ALG13 is a subunit of the UDP-N-acetylglucosamine transferase that helps to build the precursor of N-linked glycans. The site addressed here combined a helical surface, exposed β-strands and the loop between them, and the binder was a nanobody (VHH) of 126 residues. All structures and rankings came from prediction; no affinity was measured.

Target sequence: MASKYSKTGKGVFITVGTTAFDDLITALLVPSIITQLHGLGFNEIRVQYGKGKDVYDAAFTPEFKSTVNETRMSIAGFEYEESSRITELIKEADLIISHAGSGTILDALRYQKAIIVVPNESLMDNHQAELANEMSKQKYVIRGKLDQFAENITQAQSYRFKHFPRTGSKKFVEVLEDEIEKAEKDKMYGEG

Starting nanobody sequence: QVQLVESGGALVQPGGSLRLSCAASGFTFSDRSMRWYRQAPGKEREWVAAITPSVDWTTYEDSVKGRFTISRDDARNTVYLQMNSLKPEDTAVYYCAASSGHWVSNPRNDEGVDHWGQGTQVTVSS

The two are predicted to dock like this:
Amino acid sequence: MASKYSKTGKGVFITVGTTAFDDLITALLVPSIITQLHGLGFNEIRVQYGKGKDVYDAAFTPEFKSTVNETRMSIAGFEYEESSRITELIKEADLIISHAGSGTILDALRYQKAIIVVPNESLMDNHQAELANEMSKQKYVIRGKLDQFAENITQAQSYRFKHFPRTGSKKFVEVLEDEIEKAEKDKMYGEG
Amino acid sequence: QVQLVESGGALVQPGGSLRLSCAASGFTFSDRSMRWYRQAPGKEREWVAAITPSVDWTTYEDSVKGRFTISRDDARNTVYLQMNSLKPEDTAVYYCAASSGHWVSNPRNDEGVDHWGQGTQVTVSS
Repeated sequence: MASKYSKTGKGVFITVGTTAFDDLITALLVPSIITQLHGLGFNEIRVQYGKGKDVYDAAFTPEFKSTVNETRMSIAGFEYEESSRITELIKEADLIISHAGSGTILDALRYQKAIIVVPNESLMDNHQAELANEMSKQKYVIRGKLDQFAENITQAQSYRFKHFPRTGSKKFVEVLEDEIEKAEKDKMYGEG
Repeated sequence: QVQLVESGGALVQPGGSLRLSCAASGFTFSDRSMRWYRQAPGKEREWVAAITPSVDWTTYEDSVKGRFTISRDDARNTVYLQMNSLKPEDTAVYYCAASSGHWVSNPRNDEGVDHWGQGTQVTVSS
């Protein structure tokens, strides 16, 4: 039975986790992206901006506010939420745009969500980019680019995401869990 | 303990005006987005207006835009709803609400609300 996406209340969940990824926020929260999403039937945007509160707030220029009001887009942002609330946001979303956080990716795959993944290239470690490339090659995710979000969003509307195998994915889960552990250590230290 | 206490509800004639107040205590008011909701008899509660902590961003449900104005006074921990050109369709219990998140526009239903007032009755009748 195929998962269905609601036509009314279609939502986008944008997340950088608890990290700093200001470029992702500033690339997405612009009038043209809001207008595109509205034209595609989206009326909700939820943003986990992590450490990027200042850039999230700064995105609300007079032009952006006017566009949000004209489209009646429902936008909310937050720094942190409990993991159960993040999972609820993922389950409710029709499109996820995410940094390469393994937990977010795993949840999106588990619930068969359309997801665009953008590795944070300012990190010294290439593992996020390699993981994103491999998952994109296998058609689990769309590998996004900061200057191509309009194209990535359009692609996501008709992209045939491969179904994530529940039992045959133990090695995949182990790889994701290893990347989470490595990323947590890399927050405190450089590349080892 | 958190309290939100609405006041100012009354019976008014169509075309009249009314100002609602909501006094807040028990939390840091200046950090919260505040909202007004209303619930007509037999209907679900609906969002009416919202205001951010900076007071430079207000949003409104379409049917009240241009007639209602939300404002806040952080020194008095109070949010207001000025209602002009009132119509019978505005008859409802009006609720003040505080958001737990950083809301900047058009909230869906009661998503993100962590505190509610008890409501004040507004009746618009000729």

Residues were numbered sequentially along each chain, without an antibody numbering scheme. In the starting model, CDR3 ran along the target's strand, with binder H102, S105 and N106 making hydrogen bonds to the segment from M73 to G77. W57 of CDR2 rested on the adjoining helix, while binder D62 and E111 formed salt bridges with target R72 and R46, respectively. Each mutant was compared with the parent sequence, meaning the best design up to that point.

## E111Y

Scoring of the CDR3 edit E111Y placed its predicted binding below that of the parent sequence. The glutamate had formed a salt bridge with target R46, whereas the tyrosine could not be placed reliably. A neutral ring cannot balance the charge of an arginine, so loss of the ion pair was a likely cause, and E111 was retained.

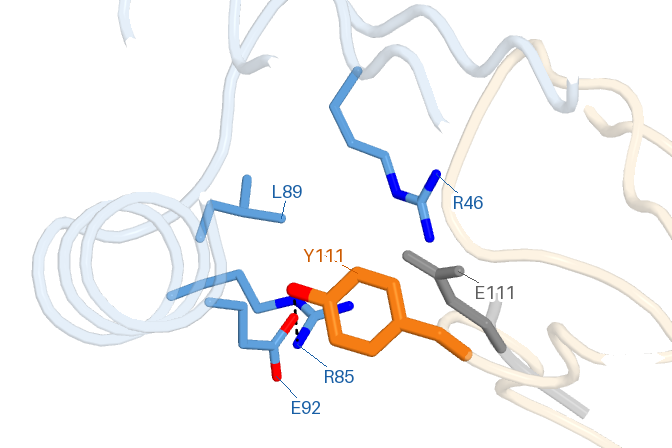
The E111Y edit, with the old side chain in gray, the new one in orange and target R46, R85, L89 and E92 in blue. Each close-up shows one of several predicted models, with close polar atoms joined by dashes; the text counts only contacts that most of the models share.

## S105W

The S105W mutant was predicted to bind less tightly than the parent sequence and was set aside. In CDR3, the serine had hydrogen-bonded to the backbone of target M73 and I75. No dependable geometry emerged for tryptophan, which lacks the hydroxyl and was probably too large to lie so close to the target's main chain.

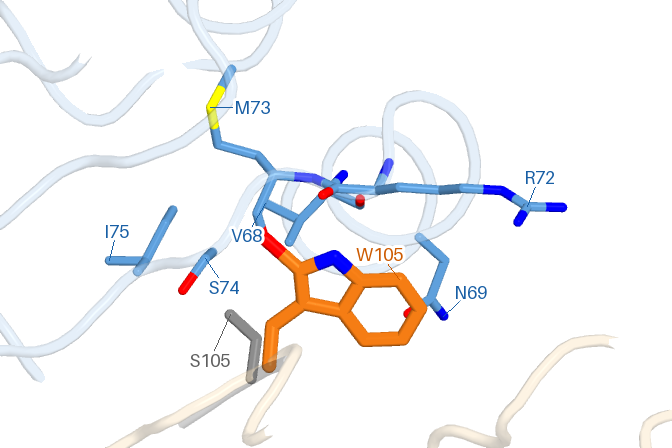
The S105W edit beside target V68, N69 and R72 to I75.

## W57Q

Given W57Q in CDR2, the model expected diminished binding. Tryptophan had lain against K65, V68 and N69 of the target helix, but the position of glutamine remained uncertain. A flexible amide presumably covered the valine and the aliphatic part of the lysine less well than a ring did, and the edit was dropped.

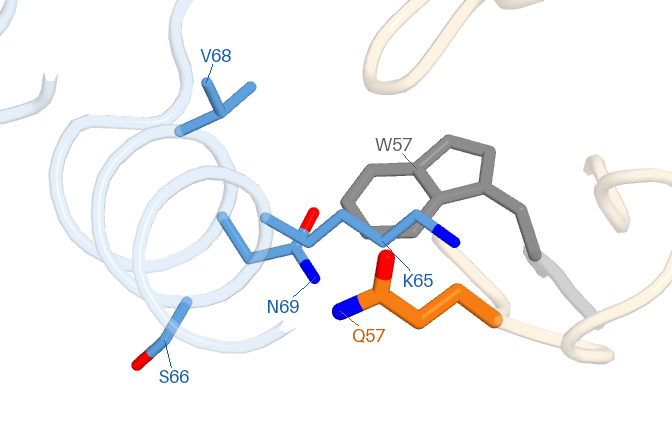
The W57Q edit with target K65, S66, V68 and N69.

## W103V/R108S

For the paired CDR3 edits W103V/R108S, the predicted outcome was a loss of affinity. W103 had contacted target R46 and A76, and R108 had lain against target N43, E44 and S74. Neither replacement was modelled with confidence. Shortening both side chains may have removed useful contact surface, although the loss could not be assigned to either edit, and neither was kept.

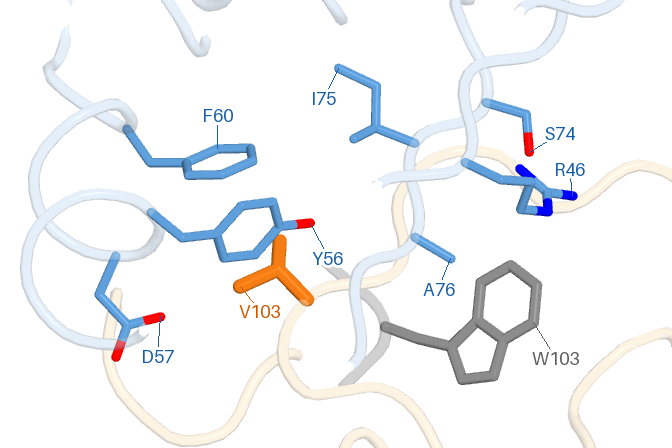
The W103V edit among target R46, Y56, F60 and A76.

## W57E

Of the parent sequence and the W57E mutant, the better predicted binder was the parent. The contacts of tryptophan with target K65, V68 and N69 had no well-defined counterpart in the mutant. Glutamate could in principle pair with the lysine, but this result, like that for glutamine, suggested that the helix was better served by a broad nonpolar face.

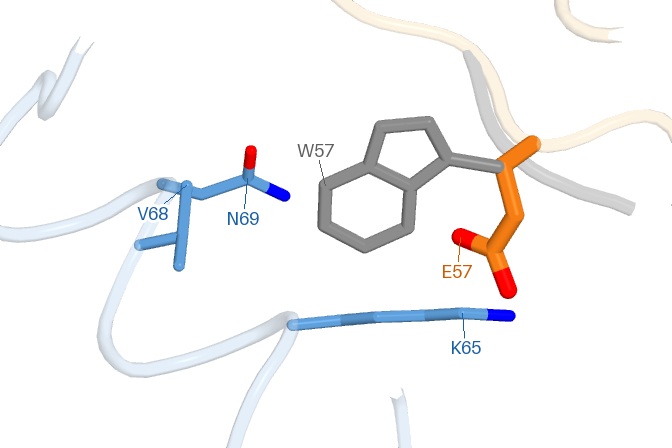
The W57E mutant laid onto the parent's pose, with target K65, V68 and N69.

## D56Y

In the D56Y mutant, modelled recognition of the target was poorer than in the parent sequence. This CDR2 aspartate had made no persistent contact with the target, and the tyrosine had no reliable placement. The contacts therefore did not explain the result, and aspartate stayed.

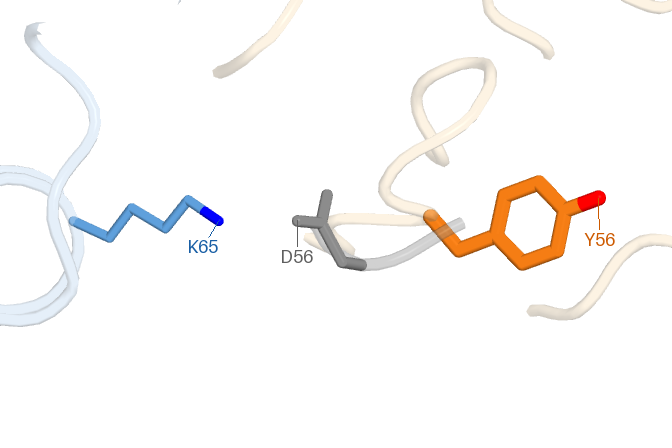
The D56Y mutant laid onto the parent's pose, near target K65.

## D56L/V104Y

The double mutant D56L/V104Y ranked below the parent sequence in predicted binding and was discarded. D56 had lacked a stable partner, whereas V104 in CDR3 had nestled against target F60 and I75. The model located neither new side chain with confidence. Tyrosine may have crowded a hydrophobic patch suited to valine, but replacing D56 alone had also been unfavorable, so either edit could have contributed.

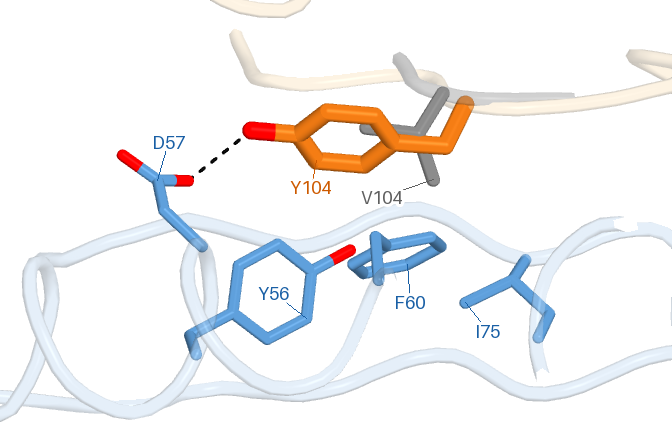
The V104Y edit with target Y56, D57, F60 and I75.

## W57F/G101N

Taken together, the edits W57F/G101N were predicted to give far tighter binding, and this mutant became the parent sequence. F57 preserved the contacts with target K65, V68 and N69 and added F60, while nearby binder V55 gained contacts with target D57 and F60. In CDR3, G101 had only grazed target G77, and N101 found no lasting partner. The smaller ring may have let CDR2 settle closer to the helical surface, although this comparison could not separate the two edits.

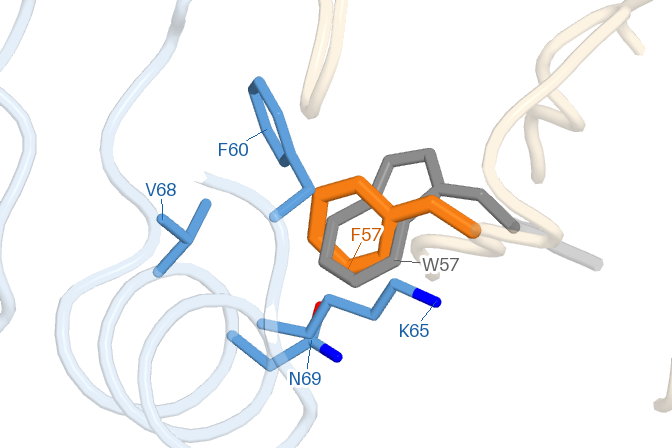
The W57F edit against target F60, K65, V68 and N69.

## W103T

With W103T, the model expected improved binding, and the edit was carried forward. In the current parent, W103 lay against target Y56 and F60, rather than R46 and A76 as at the start. Threonine kept both aromatic neighbors and added a main-chain hydrogen bond with target G77, while binder E111 gained a salt bridge with target R85. A compact, β-branched residue favors an extended backbone and may have helped CDR3 align with the target strand. The similarly shaped valine had been tried only alongside R108S in an earlier parent, so it offered no direct test of this idea.

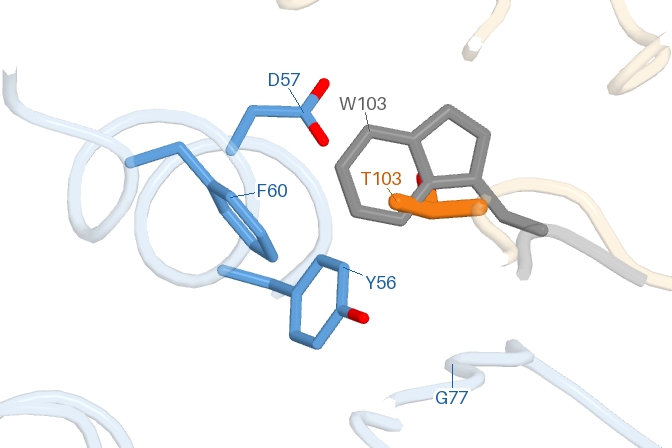
The W103T edit with target Y56, D57, F60 and G77.

## N106G

The predicted outcome of N106G in CDR3 was a loss of affinity, leaving the parent sequence unchanged. Asparagine had touched target R72 and S74 and hydrogen-bonded to the backbone of M73. Glycine retained only the hydrogen bond from its own backbone to target S74. Binder R108 also lost its contacts with target N43 and S74, gaining a salt bridge with E92 but approaching the like charge of R46. Removing the side chain probably left the target loop poorly covered.

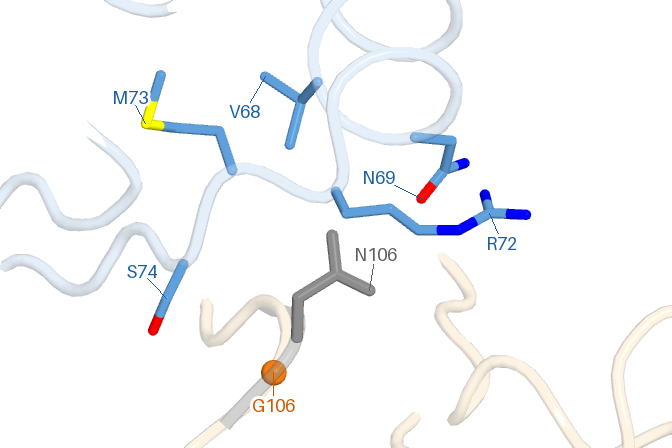
The N106G edit beside target V68, N69, R72, M73 and S74.

## N106F

Between the parent sequence and N106F, the better predicted binder was the mutant, which became the new parent. Phenylalanine gave up the hydrogen bond to target M73 but kept the backbone bond to S74, and its ring contacted target V68, N69, R72, M73 and S74. Nearby, binder T103 exchanged target Y56 and F60 for A76, and binder V104 gained contact with F60. Broad packing across helix and loop appeared to outweigh the lost polar interaction.

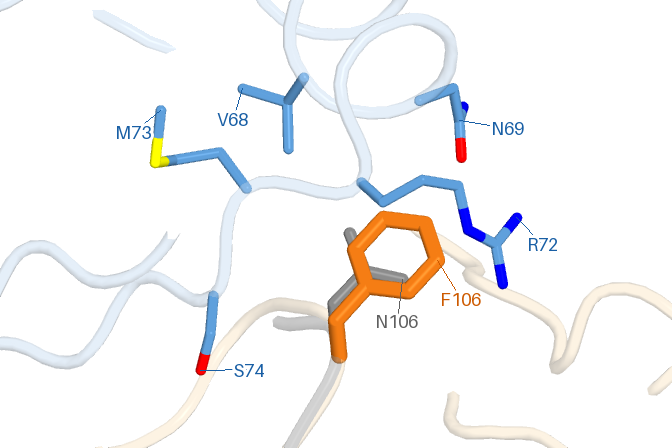
The N106F edit with target V68, N69, R72, M73 and S74.

## F106L

In the F106L mutant, computed recognition of the target was poorer than in the parent sequence, so phenylalanine was kept. Leucine still touched target R72 and S74 and preserved the backbone hydrogen bond, but no longer reached V68, N69 or M73. Binder T103 and V104 also lost their respective contacts with target A76 and F60. Hydrophobicity alone thus seemed insufficient without the reach of the ring.

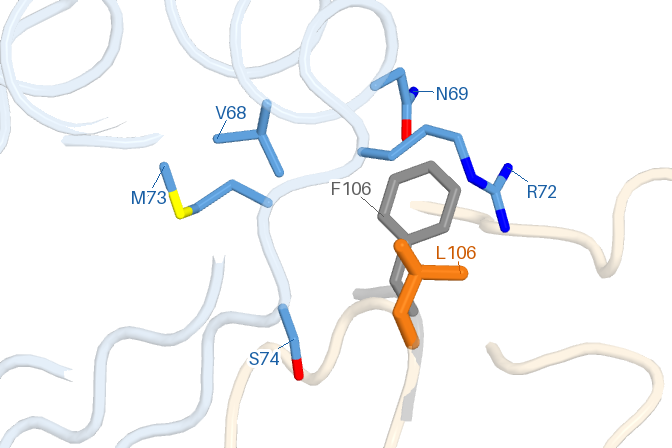
The F106L edit near target V68, N69, R72, M73 and S74.

## F106A

Scoring of F106A placed its predicted binding far below that of the parent sequence, and it was not adopted. Alanine maintained the backbone hydrogen bond to target S74 but none of the ring's packing, and binder R108 lost contact with target E44. A methyl group was presumably much too small to span the helix and loop.

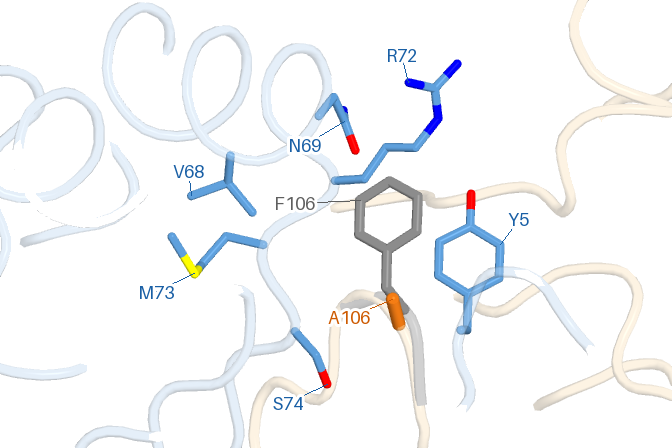
The F106A edit with target Y5, V68, N69 and R72 to S74.

## F106V

The F106V mutant was expected to bind far less tightly than the parent sequence, which was again retained. Valine packed only against target R72, although its backbone still bonded to S74. Binder V104 lost its main-chain hydrogen bond with target I75, and T103 its contact with target A76. The short, branched side chain may therefore have both uncovered the patch and disturbed the neighboring strand pairing.

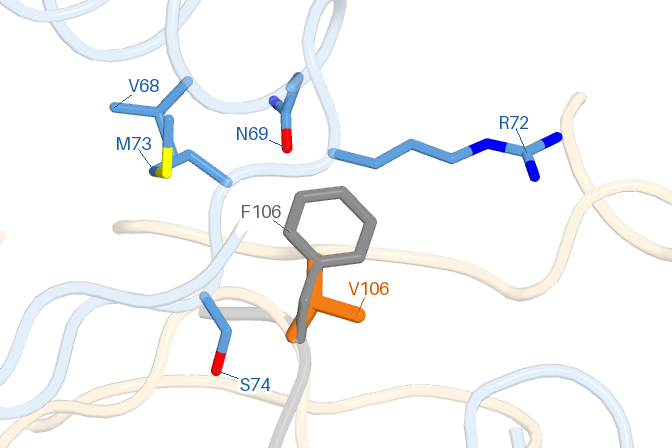
The F106V edit beside target V68, N69, R72, M73 and S74.

## F57W

Given F57W, which restored the starting CDR2 residue, the model expected diminished binding, and F57 was kept. Tryptophan contacted target F60, K65 and V68 but, unlike phenylalanine, missed N69. This single edit supported a preference for the smaller ring in this background, perhaps through a closer fit to the helix, while leaving the contribution of G101N unresolved.

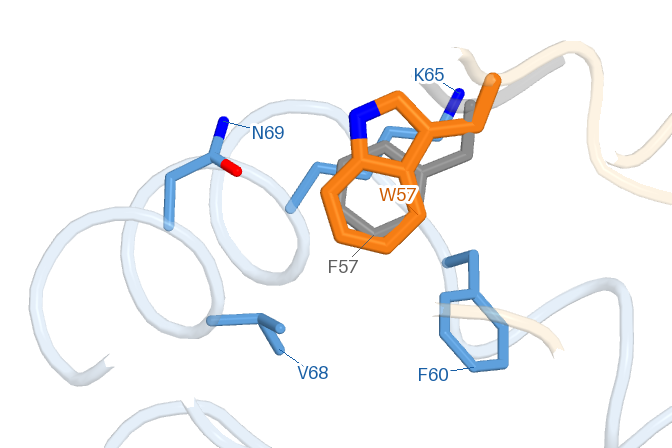
The F57W edit against target F60, K65, V68 and N69.

## Requirements of the site

The best design overall carried W57F/G101N/W103T/N106F. Its predicted binding was far better than that of the starting nanobody, and its interface was modelled with confidence.

Final nanobody sequence: QVQLVESGGALVQPGGSLRLSCAASGFTFSDRSMRWYRQAPGKEREWVAAITPSVDFTTYEDSVKGRFTISRDDARNTVYLQMNSLKPEDTAVYYCAASSNHTVSFPRNDEGVDHWGQGTQVTVSS

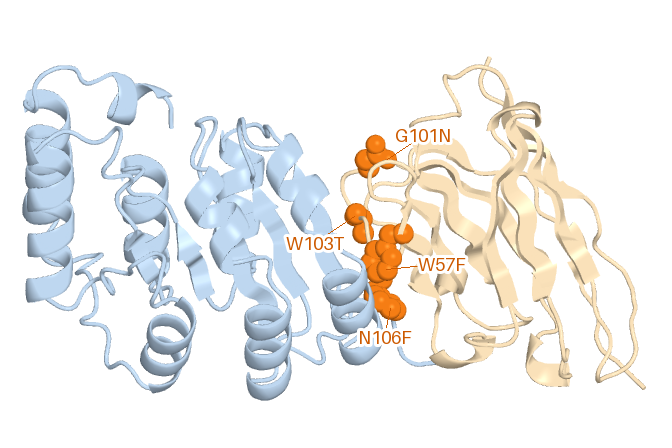
The whole final complex, with the target in pale blue, the binder in pale orange and the side chains that differ from the start as orange spheres.

The predictions favored a binder whose CDR3 paired with the target backbone at I75 and G77 and carried compact side chains along that stretch: threonine at 103, valine at 104 against target F60 and I75, and serine at 105 for hydrogen bonding. They also favored phenylalanine at binder positions 57 and 106, the first on the helical surface and the second spanning helix and loop. Binder D62, R108 and E111 supplied charges complementary to target R72, E44 and R46, although only E111 among these was edited alone.

The choices to avoid, on the same computed evidence, were glutamine, glutamate or the larger tryptophan at binder position 57, tryptophan at 103 or 105, smaller nonaromatic residues at 106, and tyrosine in place of D56 or E111.